Editing a minibinder against a Pseudomonas YbjN domain-containing protein

The target, a YbjN domain-containing protein from Pseudomonas: MSIKKKKFRSLLASLNYDIDEVEDGVIYFKSENFIYRLIFEGGNNGFVGFGFSVAIDEVDNNVGQQEVERYINSTYKIMKCFYDDAGLVLSCEGFAINDEEFIRLAKFSVASMSYAYAELCEKFPSAV

The starting binder, 80 residues long: MKYEIIEKQLGDGIYYSIFIEFKEKEESDRFFKALRREYRYVKGEQAQVDIRRDGDKTIIRALVNEKVAKAFKEAIKEVQ

Predicted complex (target, then binder):
């Protein structure tokens, strides 16, 4: 286990998130009823990404998906929204050069993505 | 295609860690088409999926519940 992975695992555990490790560069964790992923790359100057993804079936709804993307990308700070081959993706990315900044970014990302998903389910039910 | 599926515990729930490697773009295209079709049965479930591509090579890393893992297994069968 890399030094960076061990440190991030410890910080996430300090927030009482349930943690599972799969591969170098990715940590999965659970907060309340949702699972998230932390993506980090060794050697990057504190850049990390938090992810939240949902299965979306093959639906001919490009207009609705574009509306969802536009809404999230123009409404939320530090969050990206896109659909990839495996579904809807929410991603919060940023720099965290110390433990305090990492904890702040993790808490903000988890709260923002869970709130955004609940809002999408309410406002765009045919696209999520 | 090379794959591995491992049962994991995350909190009080059981999840499946899935790794898939495709050496050919055609294989991954077929996989995702099948996966999205199988997703009809698990719409709205979380599926933590990371997709990385380098040329024709595609690597998938996922953590999913049992329902979504079934969708992955069916899509894998279609490509084999």
């Amino acid at each position: 286990m890399s030094i960076k992975k061990k440190k991030f695992r410890s910080l996430l555990a300090s927030l009482n998130y349930d943690i599972d490790e799969v591969e170098d560069g990715v940590i999965y964790f659970k907060s309340e009823n949702f699972i998230y992923r932390l993506i980090f790359e060794g050697g990057n100057n504190g850049f990390v990404g938090f992810g939240f993804s949902v299965a979306i079936d093959e639906v001919d709804n490009n207009v609705g998906q574009q509306e969802v993307e536009r809404y999230i990308n123009s409404t939320y700070k530090i969050m990206k929204c896109f659909y990839d081959d495996a579904g809807l993706v929410l991603s919060c990315e940023g720099f965290a050069i110390n433990d305090e900044e990492f904890i702040r970014l993790a808490k903000f990302s988890v709260a923002s993505m869970s709130y955004a998903y609940a809002e999408l389910c309410e406002k765009f039910p045919s696209a999520v | 295609m090379k794959y591995e599926i491992i049962e994991k515990q995350l909190g009080d729930g059981i999840y499946y860690s899935i790794f898939i490697e495709f050496k050919e773009k055609e294989e991954s295209d077929r996989f995702f088409k099948a996966l999205r079709r199988e997703y009809r049965y698990v719409k709205g479930e979380q599926a933590q999926v990371d997709i990385r591509r380098d040329g024709d090579k595609t690597i998938i890393r996922a953590l999913v519940n049992e329902k979504v893992a079934k969708a992955f297994k069916e899509a894998i069968k279609e490509v084999q």

The binder's third strand pairs with the target's backbone at S53 and A55. On one side, its first two strands meet target D18 to D20, K30 and I35. On the other, its first helix lies against acidic loops bearing target D57 and D85.

All structures and outcomes here come from computation, not laboratory measurement. Each variant is made from, and compared with, the best design so far, called the reference. Edited positions always belong to the binder.

1. The first edit is V49I, in the third strand, where valine rests against target A86. Predicted binding deteriorates relative to the starting design, which remains the reference. Isoleucine still meets A86, but binder R36 trades its salt bridge to target D85 for new backbone contacts, and binder Y39 loses its hydrogen bond to target A86. In this setting, the extra methyl group may nudge the helix.

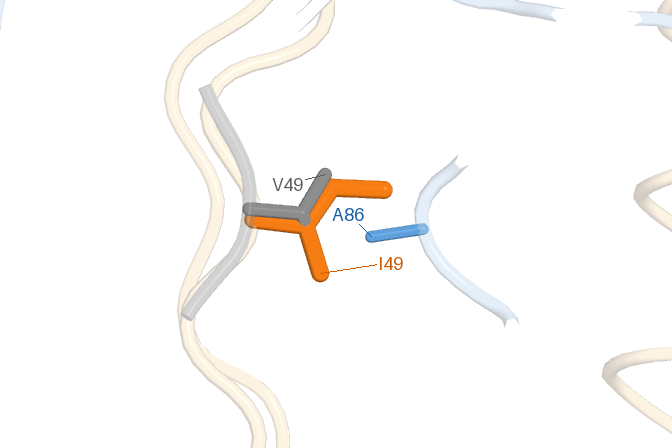
V49I beside target A86, with the old side chain gray, the new one orange and the target blue. The close-ups each come from a single predicted structure, whose polar contacts are dashed; only those that persist from model to model count as bonds in the text.

2. F32P alters a helix residue touching target D85, and K43F a loop residue that grazes target A55, D57 and V128. The variant's predicted binding is judged worse. F43 lies against target I56, D57 and V128, and P32 still touches D85, but binder R36 loses its salt bridge there. Proline may distort the helix, or phenylalanine may suit the acidic surroundings poorly.

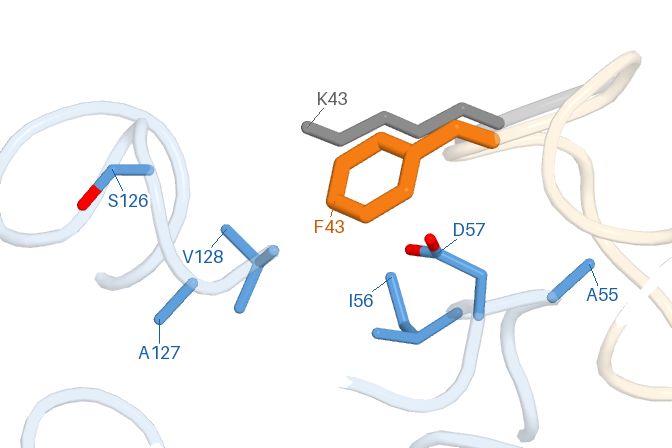
K43F with target A55 to D57 and S126 to V128.

3. This variant combines Y15Q, R40M and G44L. In the reference, Y15 touches target I35, R40 touches target D57, and G44 pairs with the backbone of target A55. Modeling suggests much looser binding. The binder cannot be placed reliably, so contacts do not reveal which edit is responsible.

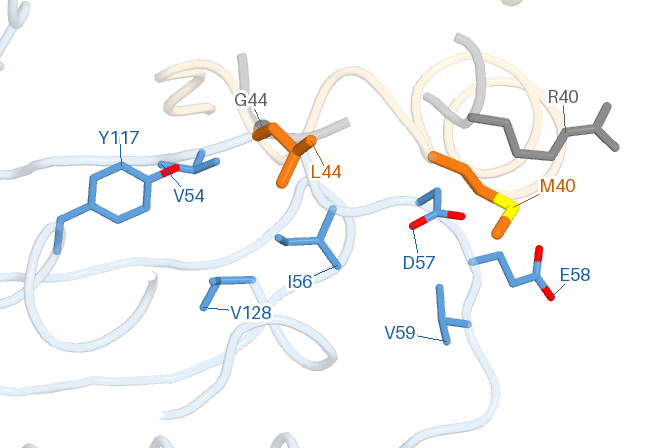
G44L and R40M, overlaid on the reference pose, near target V54, I56, D57 and Y117.

4. Y15S, R36Y and A47L change the tyrosine at target I35, the arginine paired with target D85, and the alanine beside target S53 and A55. The result is a large predicted loss of affinity. L47 keeps the strand pairing and adds target V54, but S15 makes no lasting contact, and Y36 touches D85 without a charge to pair with it. Those two losses plausibly outweigh the added packing.

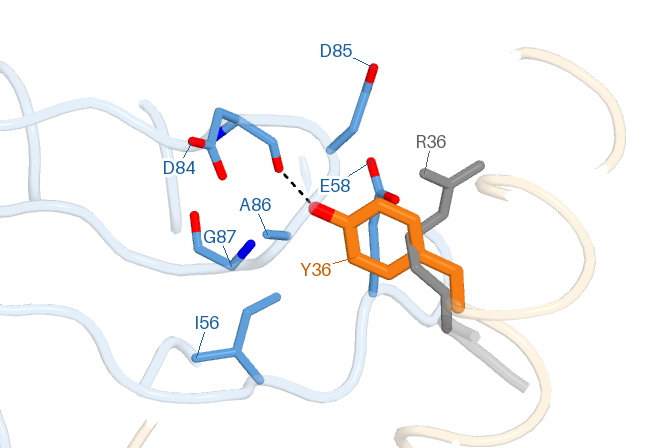
R36Y near target I56, E58 and D84 to G87.

5. Q46E changes a third-strand glutamine that contacts target F34, I35 and F52 and hydrogen-bonds to the I35 backbone. Binding is predicted to be far worse than that of the reference, and no dependable arrangement of the complex emerges. Glutamate has nearly the same shape but cannot donate a side-chain hydrogen bond, and its charge would probably be costly among these nonpolar residues.

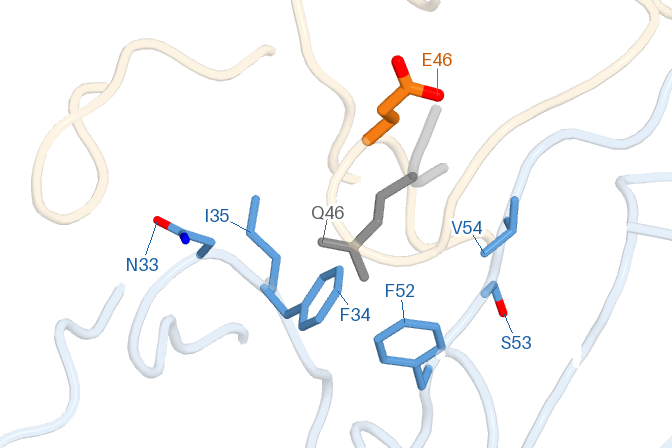
Q46E, overlaid on the reference pose, with target N33 to I35 and F52 to V54.

6. Q46N shortens the same glutamine, at target F34, I35 and F52, by one carbon. The binder is now expected to grip more tightly, and this variant becomes the reference. Asparagine gives up F52 but hydrogen-bonds to the backbones of both target I35 and S53, while binder K43 gains a salt bridge to target D60. The shorter amide seems better placed to link the neighboring target strands.

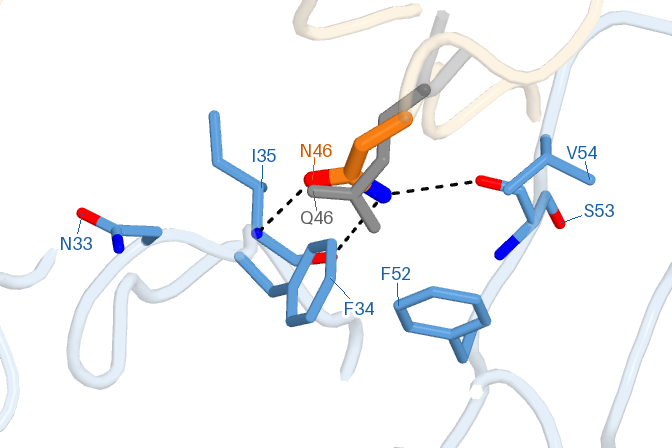
Q46N with target N33 to I35 and F52 to V54.

7. N46K replaces that asparagine, bonded to target I35 and S53, and A47S changes its neighbor, paired with the S53 backbone. Computed binding falls sharply. S47 preserves the pairing, but K46 lies against target F34 and Y117 and makes neither of the asparagine's hydrogen bonds. Losing the amide is the likelier cause, although the serine is not tested alone.

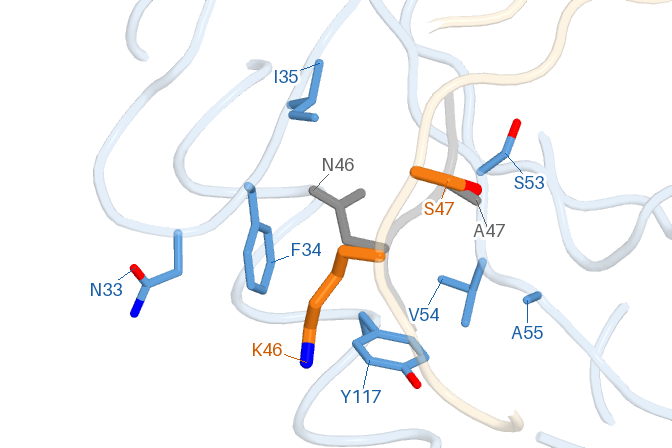
N46K and A47S with target F34, I35, S53 to A55 and Y117.

8. L10R changes a first-strand leucine spanning target D18, I19, D20, K30 and I35. It comes with D50W, at an aspartate that only brushes target V26, Y28, R37 and I39. The variant is predicted to bind far more weakly. W50 reaches I39, but R10 retains only I19 and D20, and binder K8 loses its salt bridge to target D20. Arginine may be repelled by target K30, though tryptophan could share the blame.

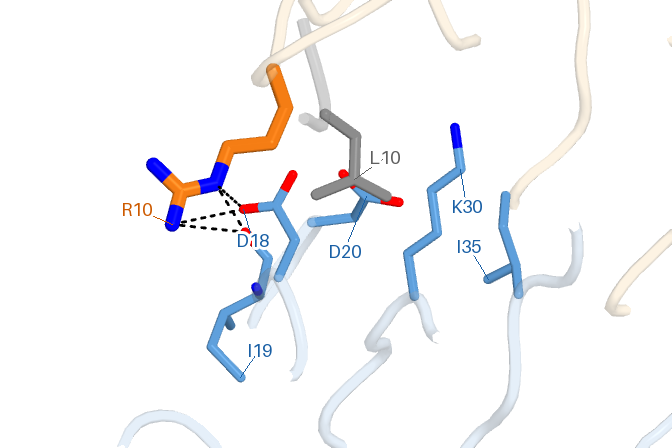
L10R with target D18 to D20, K30 and I35.

9. R61F edits the fourth strand, where arginine touches target V22 and has a backbone hydrogen bond with target Y28. The modeled complex suggests about the same binding, so the edit is not kept. Phenylalanine preserves both contacts and adds target E23. Positive charge appears dispensable here.

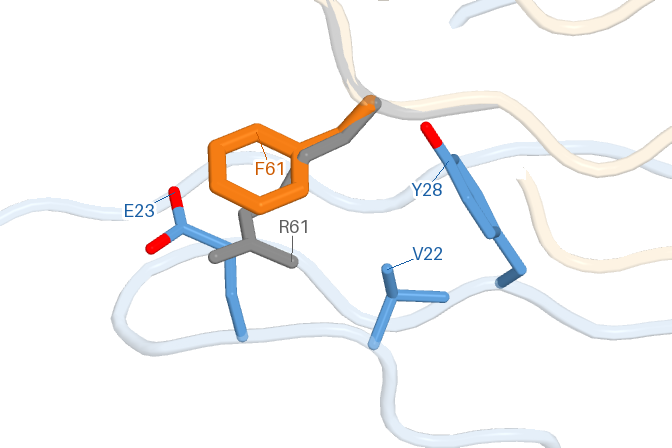
R61F with target V22, E23 and Y28.

10. L10Q, made alone, replaces the leucine that spans target D18 to D20, K30 and I35. Predicted affinity drops steeply. Glutamine finds no stable contact, and binder K8 and Y15 lose their hold on target D20 and K30, respectively. The leucine's nonpolar surface probably anchors this whole edge of the interface.

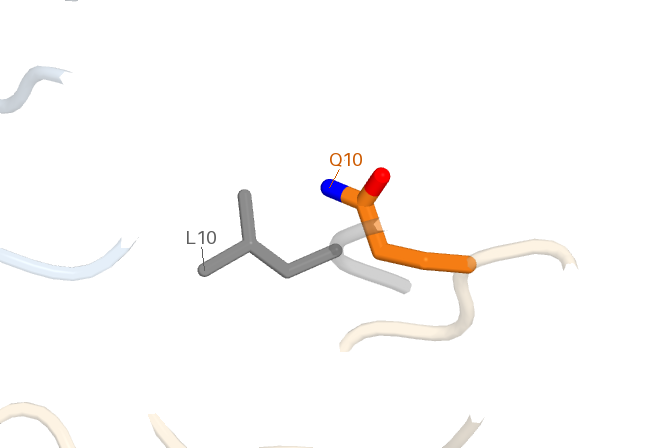
L10Q, with the earlier binder overlaid on the new pose and no target residue near enough to draw.

11. L10K puts lysine in place of the same leucine, beside target D18 to D20, K30 and I35. Modeled binding is much worse than that of the reference. Lysine reaches I19 and D20 but leaves D18, K30 and I35. Despite the nearby aspartates, a positive charge seems unable to replace the packing of a branched hydrocarbon.

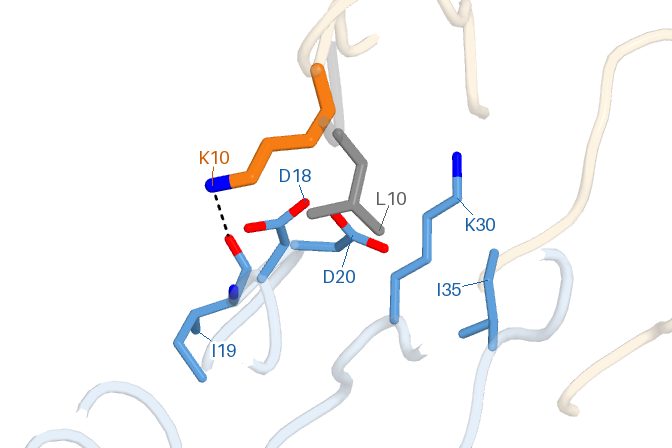
L10K with target D18 to D20, K30 and I35.

12. K43R, A47F and D50Y come together. In the reference, K43 engages target D60, S126 and V128, A47 pairs with target S53, and D50 scarcely reaches the target. A firmer grip is predicted, and the variant becomes the reference. R43 forms a salt bridge with target D57 and hydrogen bonds to the S126 and V128 backbones. F47 covers target S53 to A55 and A86, while Y50 meets target E23, V26, Y28 and I39. The rings probably fill underused space, but no edit can be credited separately.

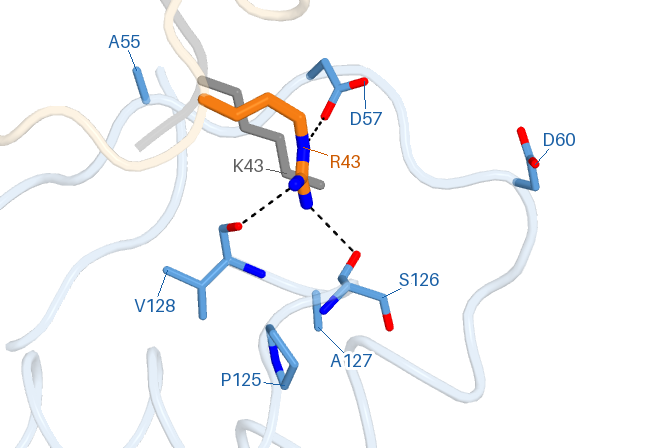
K43R with target D57, D60 and S126 to V128.

13. Q48A trims a glutamine that contacts target Y28 and I35 to R37 and hydrogen-bonds to target I35, G51 and R37. It is paired with V49I, at a valine now only skimming target A86 and nearby residues. Predicted binding improves, and both edits enter the reference. A48 keeps Y28 and I35 without the hydrogen bonds, and I49 settles against A86. The gain is not obvious from these contacts. Since V49I alone was unfavorable in variant 1, either alanine supplies the benefit or the altered neighbors now suit isoleucine.

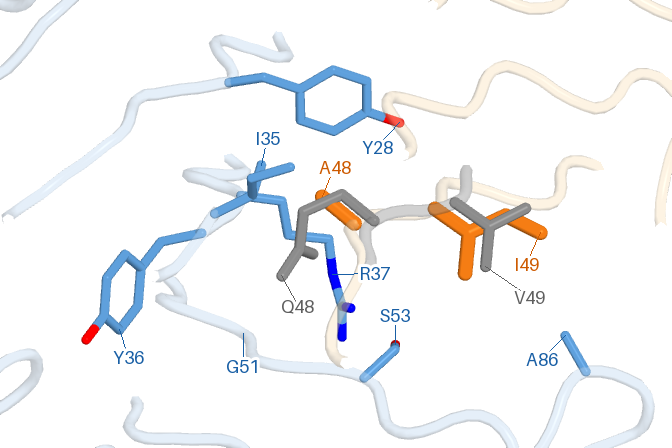
Q48A and V49I with target Y28, I35 to R37, S53 and A86.

14. K8R changes the first-strand lysine that forms a salt bridge with target D20. Predicted binding is judged equivalent, and the reference stands. Arginine makes the same bridge, suggesting that either positive side chain serves.

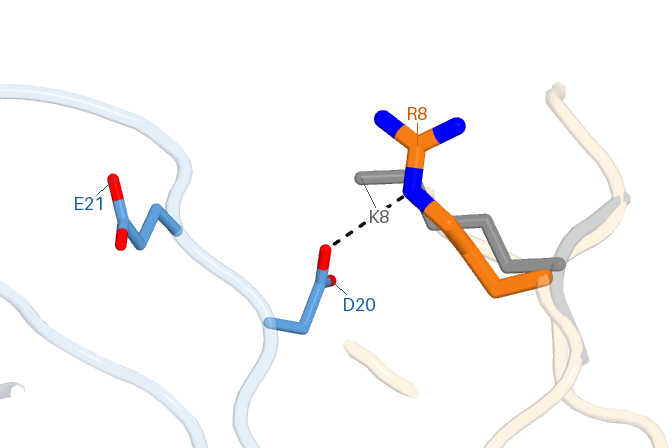
K8R with target D20 and E21.

15. G44M adds a side chain where glycine hydrogen-bonds to target A55 and Y117, and I49F enlarges the residue against target A86. Modeling suggests little change in binding, and neither edit is retained. M44 keeps those bonds and nestles among target V54, I56, Y117 and C121, while F49 stays at A86 and adds a backbone hydrogen bond with target R37. Binder R43, however, loses target V128, which may offset the gains. Position 44 evidently has room for more than glycine.

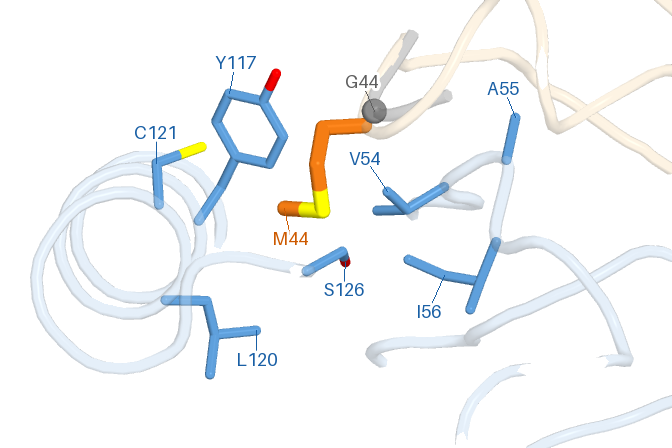
G44M with target V54 to I56, Y117 and C121.

16. R43K, N46Q and F47A restore starting residues. They remove the arginine at target D57, S126 and V128, the asparagine bonded to target I35 and S53, and the ring over target S53 to A55 and A86. Computed affinity suffers a large loss. K43 keeps only the D57 bridge, and A47 touches only A55. Q46 retains both hydrogen bonds, so the smaller reach at 43 and 47 is the more visible explanation.

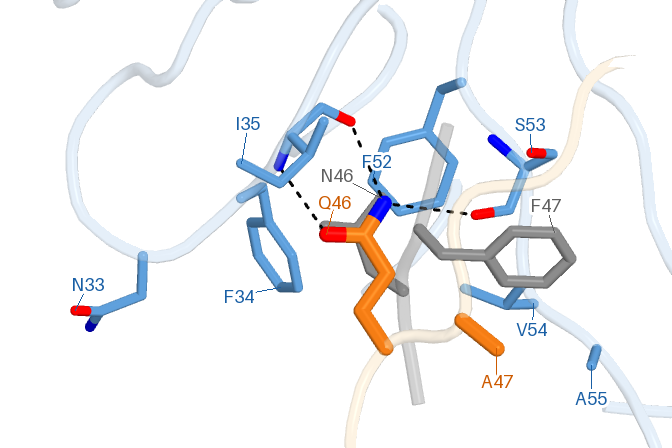
N46Q and F47A with target N33 to I35 and F52 to A55.

17. Y15F, R40H and R61I change residues touching, in turn, target K30 and I35, target D57, and target V22 and Y28. Binding is expected to be far weaker than that of the reference, and the binder has no trustworthy placement. Losing the tyrosine hydroxyl or the charge near D57 could matter, but the three edits cannot be disentangled.

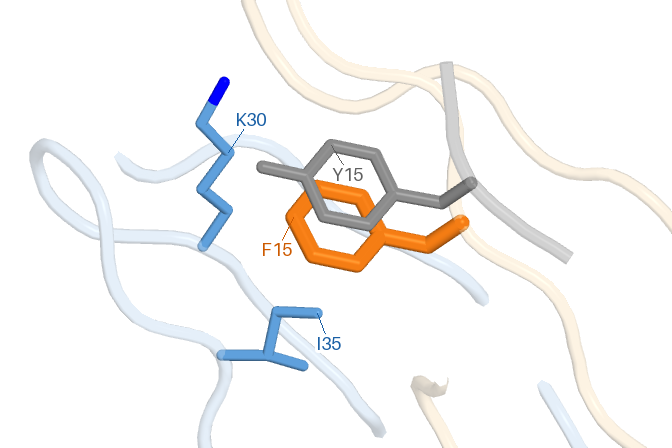
Y15F, overlaid on the reference pose, with target K30 and I35.

The best design is variant 13, carrying K43R, Q46N, A47F, Q48A, V49I and D50Y. It is predicted to bind far better than the start, with a confidently modeled interface.

Its sequence: MKYEIIEKQLGDGIYYSIFIEFKEKEESDRFFKALRREYRYVRGENFAIYIRRDGDKTIIRALVNEKVAKAFKEAIKEVQ

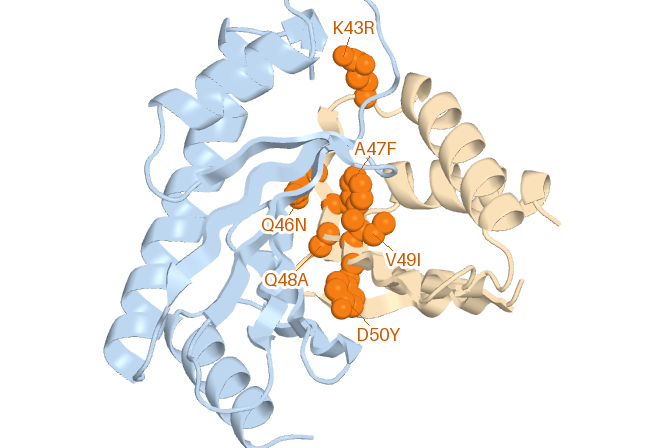
The final complex, with the target pale blue, the binder pale orange and the side chains changed from the start as orange spheres.

The predictions favor a binder whose third strand pairs with target S53 and A55. Position 46 needs a neutral amide, preferably asparagine, that can reach the backbones of target I35 and S53. Aromatic side chains at 47 and 50, over target A55 and A86 and over V26 and I39, are favored as a set with arginine at 43, beside target D57 and V128. With those in place, alanine at 48 and isoleucine at 49 are favored together.

At the edge, the predictions favor leucine at binder position 10, against target D18 and K30. Either lysine or arginine at 8 can meet target D20, and position 61 accepts phenylalanine.

The changes to avoid are polar or positive replacements for L10 and charge at 46. Binder Y15, F32, R36 and R40 are also safest retained, although they were changed only alongside other edits. More contact alone does not ensure a predicted gain, since a new side chain can disturb its neighbors.